Scientist: The target is orotate phosphoribosyltransferase from Carboxydothermus hydrogenoformans, and the site spans strands, loops and helices. We start with a 63-residue helical minibinder.

Target: MFCMDLYKLFLEKKALLEGHFKLSSGLHSNKYFQCALLTAEPEIAEMLCETLAQKLRADKIEANLVIGPAIGGIILAYEMARALKVKAFFAEREEGQMRLRRGFTVKPDDKVIVVEDVVTTGGSTREVMDLVQSMGGEVVAVASLVDRSGGKVDFGVPFYPLLKVNVETYLPENCPLCAEGVPVVKPGSRK

Starting binder: QSEIERELRRFLSQFFNENTIRQILSSGDPRRAARAFAEEADLSPRQERKMLRLLQAYRREQQ

Predicted starting complex, target first:
């Protein structure tokens, strides 16, 4: 029951906006994500990560560490680790390169879950997976709040998104929302 | 369909749906279009350079 209403939850918390948006890339889109508005509410973050943990447990995925990329993955890694009763680390980009800092380390026997707020092409996820592997650990699964990849992502391990969303983007000259006369807005304004 | 076009479409299909690919290939300025979609998809600089190289080869073939 609750999983069937996840799309509505995203809308109610404004973590997903539907409309006519001008993105920083200059493209127009019918959707915009701000998952920080979900993780800003600790009870929501806990519930979403418990839902993900239940999916992992159902498939008997065993891990002892959760890692997410900063910044969007920090709270998610913590709440996933709490649900699984393991530790959480976060990776940080330093001079363009994903790294573990602050004394975080991965050991050769570590079995790691990588978490993300939104998967688009999976690039940052793969960077964290490569980092774990370079330290001798094993990534056993990937989890996310949102998968907007259109099914284009294959991590080589099980992938557990809570919500799969199709997002269309357009050059302004091809935008059907412009053709319909819907006013375009930049997301992240005061409203 | 040429070998260059097949390679370009294979590359683009790793990241983009058919609607996006059509927008890139039919654009009056395909390089600018491809750069906007690459930024939105968060492609690496290496991936973007490969995409633009394939697009240039494709456009030369169309001329």
């Amino acid at each position: 029951m609750f999983c069937m209403d996840l799309y509505k939850l995203f809308l109610e918390k404004k973590a997903l906006l539907e409309g006519h948006f001008k993105l920083s890339s200059g493209l127009h889109s019918n959707k915009y994500f701000q998952c920080a508005l979900l993780t800003a509410e600790p009870e929501i973050a806990e519930m979403l990560c418990e839902t993900l943990a239940q999916k992992l447990r159902a498939d008997k995925i065993e891990a002892n560490l959760v890692i997410g990329p900063a910044i969007g993955g920090i709270i998610l890694a913590y709440e996933m680790a709490r649900a699984l009763k393991v530790k959480a680390f976060f990776a940080e980009r330093e001079e363009g390169q994903m790294r573990l800092r602050r004394g975080f380390t991965v050991k050769p026997d570590d079995k790691v879950i990588v978490v993300e707020d939104v998967v688009t092409t999976g690039g940052s996820t793969r960077e964290v997976m490569d980092l774990v592997q370079s330290m001798g650990g094993e990534v056993v699964a990937v989890a996310s709040l949102v998968d907007r990849s259109g099914g284009k992502v294959d991590f080589g391990v099980p992938f557990y998104p809570l919500l799969k969303v199709n997002v269309e983007t357009y050059l302004p000259e091809n935008c059907p929302l412009c053709a319909e006369g819907v006013p375009v807005v930049k997301p992240g304004s005061r409203k | 369909q040429s070998e260059i076009e097949r390679e370009l479409r294979r590359f683009l299909s790793q990241f983009f749906n058919e609607n996006t690919i059509r927008q890139i290939l039919s654009s009056g300025d395909p390089r600018r279009a491809a750069r906007a979609f690459a930024e939105e998809a968060d492609l690496s600089p290496r991936q973007e350079r490969k995409m633009l190289r394939l697009l240039q080869a494709y456009r030369r073939e169309q001329q």

Colleague: All structures and binding effects here are computed, with no experimental test. Each variant changes the template, meaning the best binder so far.

Scientist: What does F15Y/N19E do?

Colleague: Predicted binding is essentially unchanged, so the template stays. In helix 1, tyrosine rests against target Thr121 as phenylalanine does. Binder positions 17 and 19 lose their hydrogen bonds to target Glu168, suggesting these are dispensable.

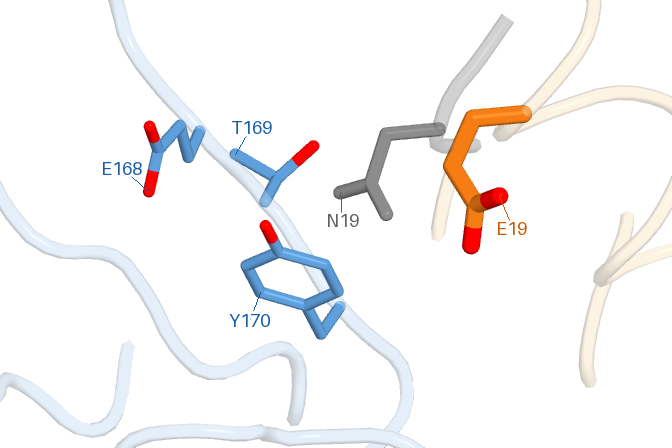
N19E near target Glu168 and Tyr170, with the old side chain gray, the new orange and target residues blue. These views use one predicted model apiece and draw its polar contacts as dashes; the text goes by what most predictions agree on, which may be fewer bonds.

Scientist: And N19M/F37A?

Colleague: Predicted affinity falls sharply. Binder Phe37, in helix 3, normally nestles against target Leu27, Thr169, Tyr170 and Leu171. Alanine probably leaves that patch uncovered, but the variant cannot be placed reliably, and N19M may contribute.

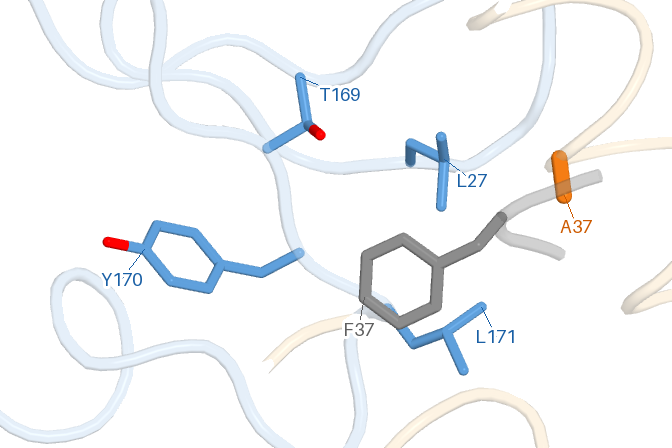
F37A with target Leu27, Thr169, Tyr170 and Leu171.

Scientist: What about F15I/E39L?

Colleague: It scores about level with the template and is not kept. Isoleucine only grazes target Thr121, while leucine in helix 3 lies against target Ser25 as glutamate does. Neither the ring nor the charge seems essential.

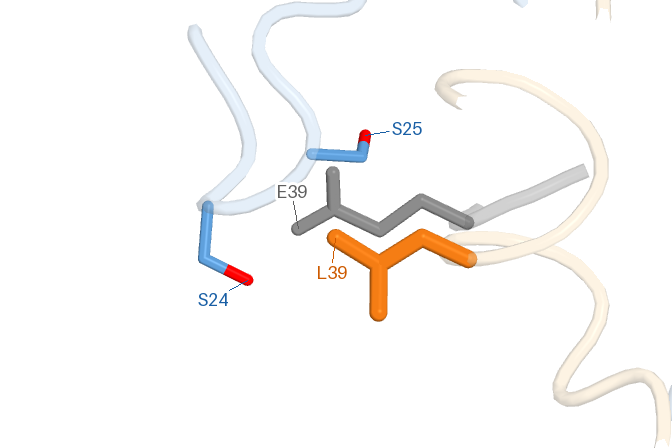
E39L beside target Ser24 and Ser25.

Scientist: How does F15L/F37L fare?

Colleague: It scores far below the template, with no dependable bound structure. Since binder position 15 tolerates isoleucine, the likelier cause is leucine covering less of the target than Phe37's broad ring.

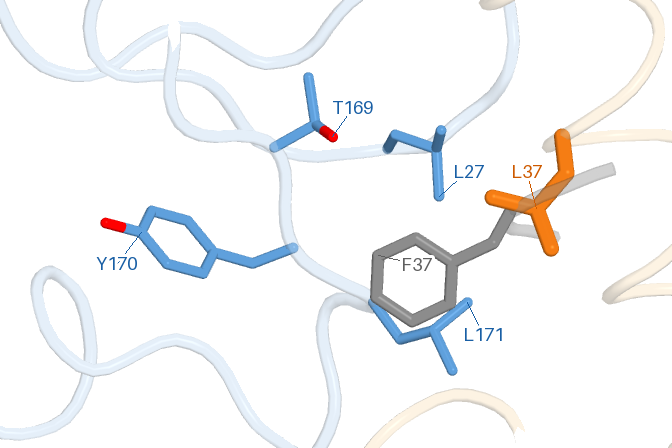
F37L with target Leu27, Thr169, Tyr170 and Leu171.

Scientist: And F37Y/A41D?

Colleague: Predicted binding is reduced. Tyrosine hydrogen-bonds to the backbone of target Thr169 but loses Tyr170, while aspartate, ending helix 3, gains a salt bridge to target Arg148. Hydrogen bonds to target Glu168 and Asn174 disappear. Burying the new polar groups may cost more than their contacts repay.

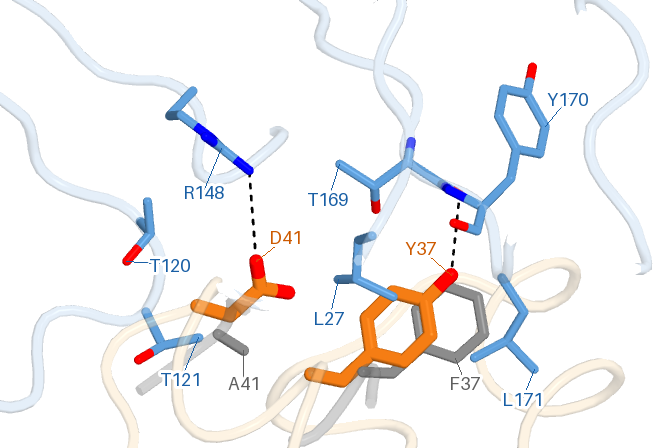
F37Y/A41D with target Leu27, Thr121, Arg148 and Thr169.

Scientist: What happens with Q47E/Q56A?

Colleague: Predicted affinity rises, and this becomes the template. Neither glutamine, both in helix 4, contacts the target consistently, but the new Glu47 forms a salt bridge with target Arg126. Binder Ala41 and Asp42 also gain backbone hydrogen bonds to target Thr121. Binder Ala56 makes no lasting contact, so charge pairing is the plausible explanation, though the changes are not separated.

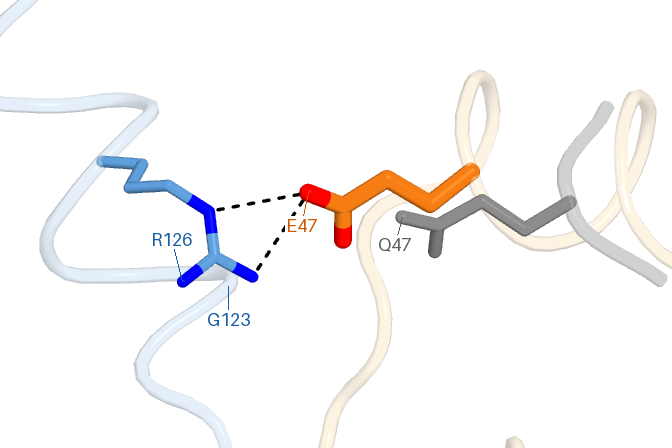
Q47E near target Gly123 and Arg126.

Scientist: What about A33G/E39I/L43A?

Colleague: Predicted binding is greatly reduced, and the binder's placement is uncertain. In the template, Ala33 touches target Leu171, and loop residue Leu43 touches target Thr121. Trimming both may remove useful packing, and glycine may loosen helix 3.

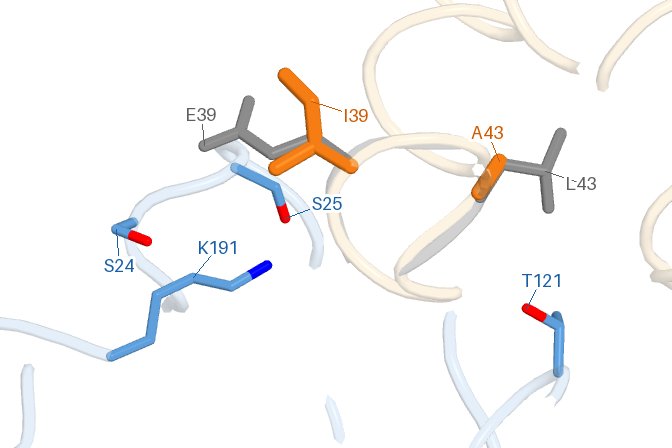
E39I/L43A with target Ser24, Ser25 and Thr121.

Scientist: And N17I/E40K/R46V?

Colleague: This scores far below the template, without a trustworthy pose. Binder Asn17 and Arg46 only skim the target, but Glu40, in helix 3, hydrogen-bonds to target Ser25 and pairs with target Arg148. Lysine would put a positive charge near that arginine, a likely source of the loss.

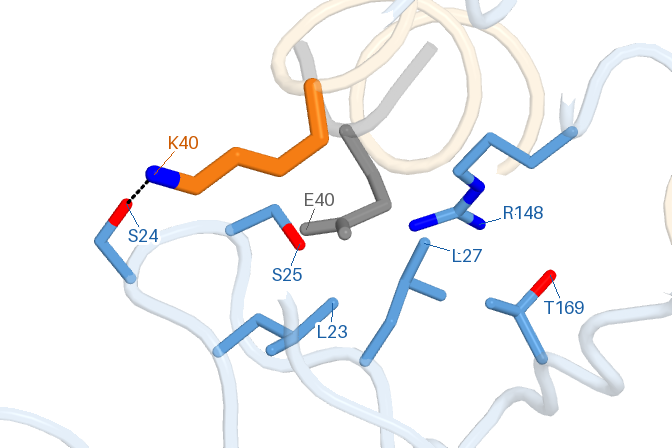
E40K with target Leu23, Ser25, Leu27 and Arg148.

Scientist: What does Q23T/P45Y do?

Colleague: Predicted affinity falls steeply. From helix 2, binder Gln23 hydrogen-bonds to target Asn174 and the backbone of target Thr169 and Leu171. Threonine merely rests against that leucine, probably being too short for the network. Binder Tyr45 adds a backbone hydrogen bond to target Glu127, which evidently does not compensate.

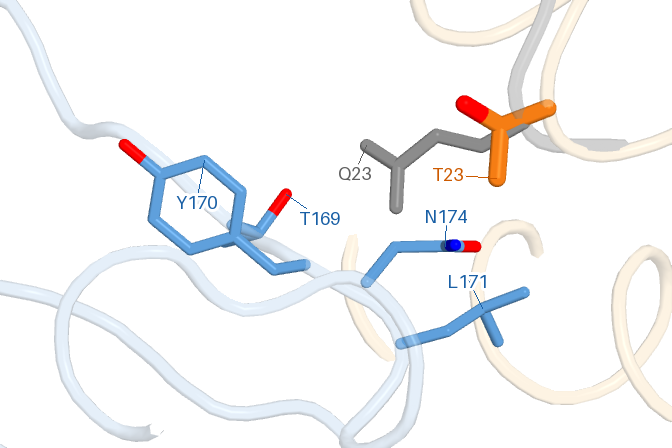
Q23T with target Thr169, Tyr170, Leu171 and Asn174.

Scientist: How about F15H/A41Y/D42Y?

Colleague: Predicted binding is much reduced. Binder Tyr41 gains contacts with target Thr120 and Thr169, but His15 scarcely reaches target Thr121. Replacing the binder's Asp42 removes its hydrogen bonds to target Gly123 and Ser124. Bulky rings may suit this tight turn poorly.

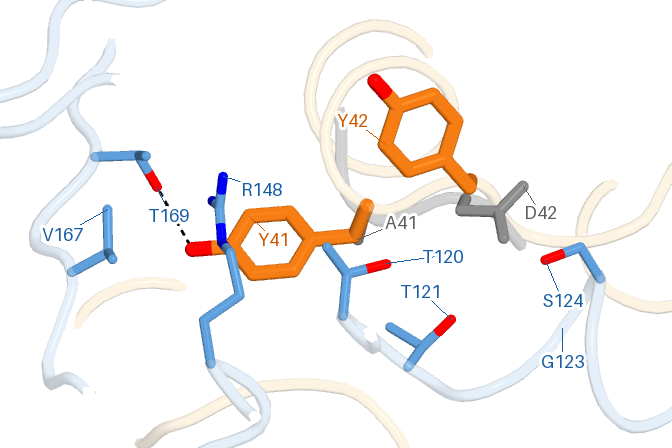
A41Y/D42Y with target Thr120, Thr121, Gly123, Ser124 and Thr169.

Scientist: And N17H/E40M/L43V?

Colleague: It scores far below the template. Histidine gains contact with target Gly150 and Lys152, but valine only brushes target Thr121, and binder positions 41 and 42 lose backbone hydrogen bonds. Methionine still touches target Leu27 yet lacks glutamate's bonds to target Ser25 and Arg148, suggesting that packing alone is insufficient there.

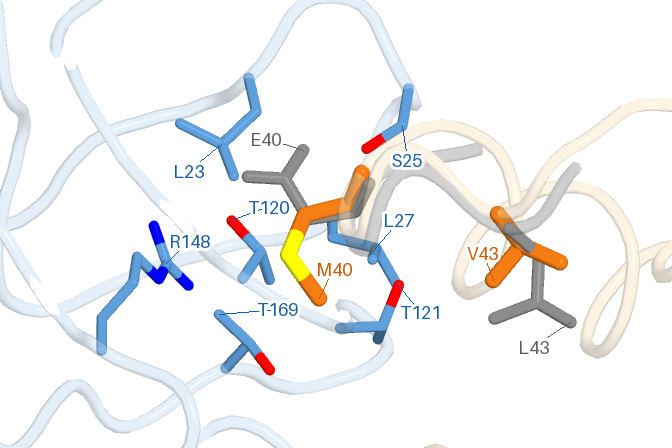
E40M/L43V with target Ser25, Leu27, Thr121 and Arg148.

Scientist: What comes of I21T/L43V?

Colleague: Predicted affinity holds about steady, and the template stays. Binder position 21, in helix 2, has no persistent target contact either way, and valine retains leucine's contact with target Thr121. That tolerance points toward E40M in the previous loss.

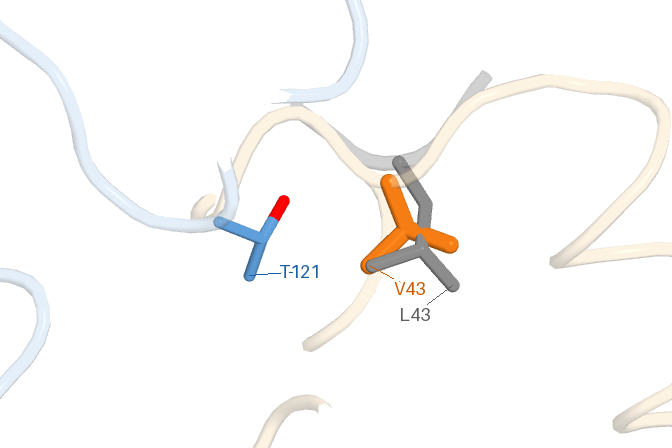
L43V beside target Thr121.

Scientist: And I21T/E39K/A41G?

Colleague: Predicted binding is improved, making this the template. Lysine keeps contact with target Ser25 and adds a hydrogen bond to the backbone of target Ser24. Glycine preserves alanine's backbone bonds to target Thr121, perhaps with less strain. Binder Thr21 remains off the interface, and Phe37 loses contact with target Tyr170. No single change can take the credit.

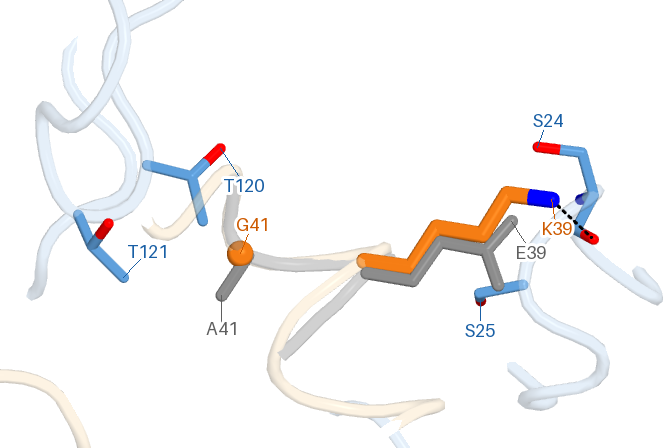
E39K/A41G with target Ser24, Ser25, Thr120 and Thr121.

Scientist: What about F15D/F16G/F37L?

Colleague: There is a large fall in predicted affinity. Binder Gly16 gains a backbone hydrogen bond with target Ser149, but Asp15 makes only glancing contacts, and Leu37 hardly reaches target Leu27. Removing these rings probably costs interface packing and may destabilize the binder.

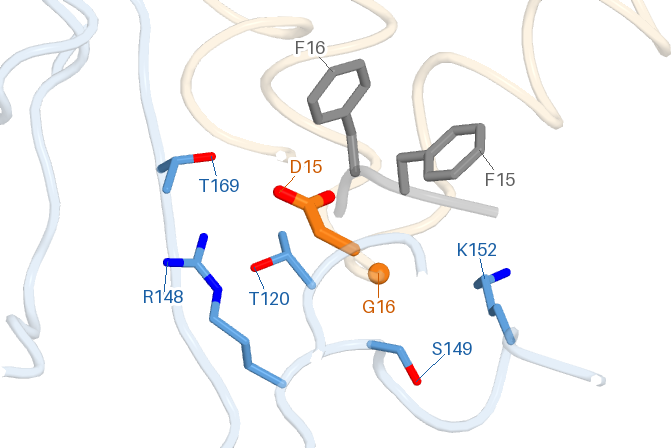
F15D/F16G near target Arg148, Ser149 and Lys152, with the old binder overlaid on the new pose.

Scientist: How does E40Y/D42N/P45W fare?

Colleague: Predicted binding is strongly reduced. Tyrosine trades the salt bridge with target Arg148 for a hydrogen bond, asparagine loses aspartate's bonds to target Thr121, Gly123 and Ser124, and tryptophan finds no stable partner. Losing the acidic side chains is the likely cause.

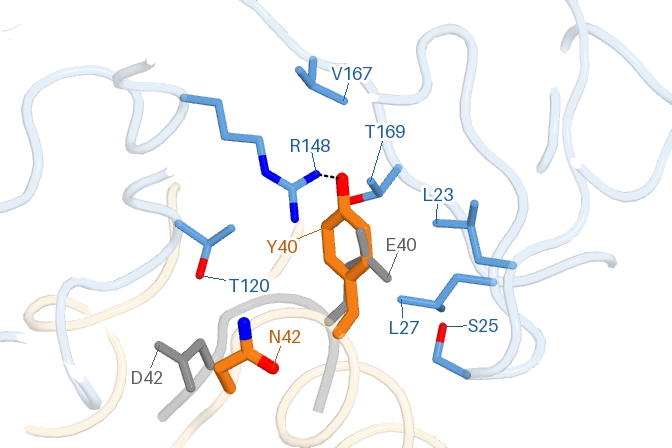
E40Y/D42N with target Leu23, Ser25, Thr120 and Arg148.

Scientist: Which design is best overall?

Colleague: The one carrying I21T/E39K/A41G/Q47E/Q56A. It scores far above the start, with a confidently predicted interface.

Final binder: QSEIERELRRFLSQFFNENTTRQILSSGDPRRAARAFAKEGDLSPREERKMLRLLAAYRREQQ

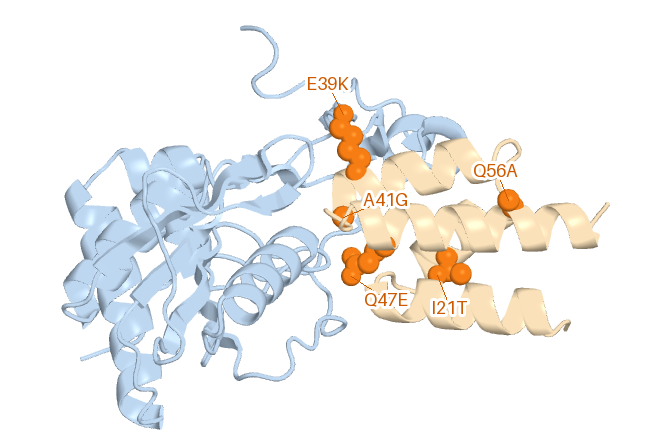
The final complex, with the target pale blue, the binder pale orange and side chains that differ from the start as orange spheres.

Scientist: So what does this target want from a binder?

Colleague: The predictions favor phenylalanine at binder position 37 against target Leu27 and Leu171, a long polar glutamine at 23 reaching the target backbone, and glutamate at 40 paired with target Arg148. They also favor a small residue at 41 and aspartate at 42, fitting along target Thr121 to Ser124. Glutamate at 47, facing target Arg126, and lysine at 39, reaching target Ser24, each accompany a gain.

Binder position 15 tolerates tyrosine or isoleucine, and 43 tolerates valine. The predictions argue against shrinking 23 or 37, removing the acids at 40 and 42, or crowding the turn with rings. Because every variant combines changes, these preferences remain inferences.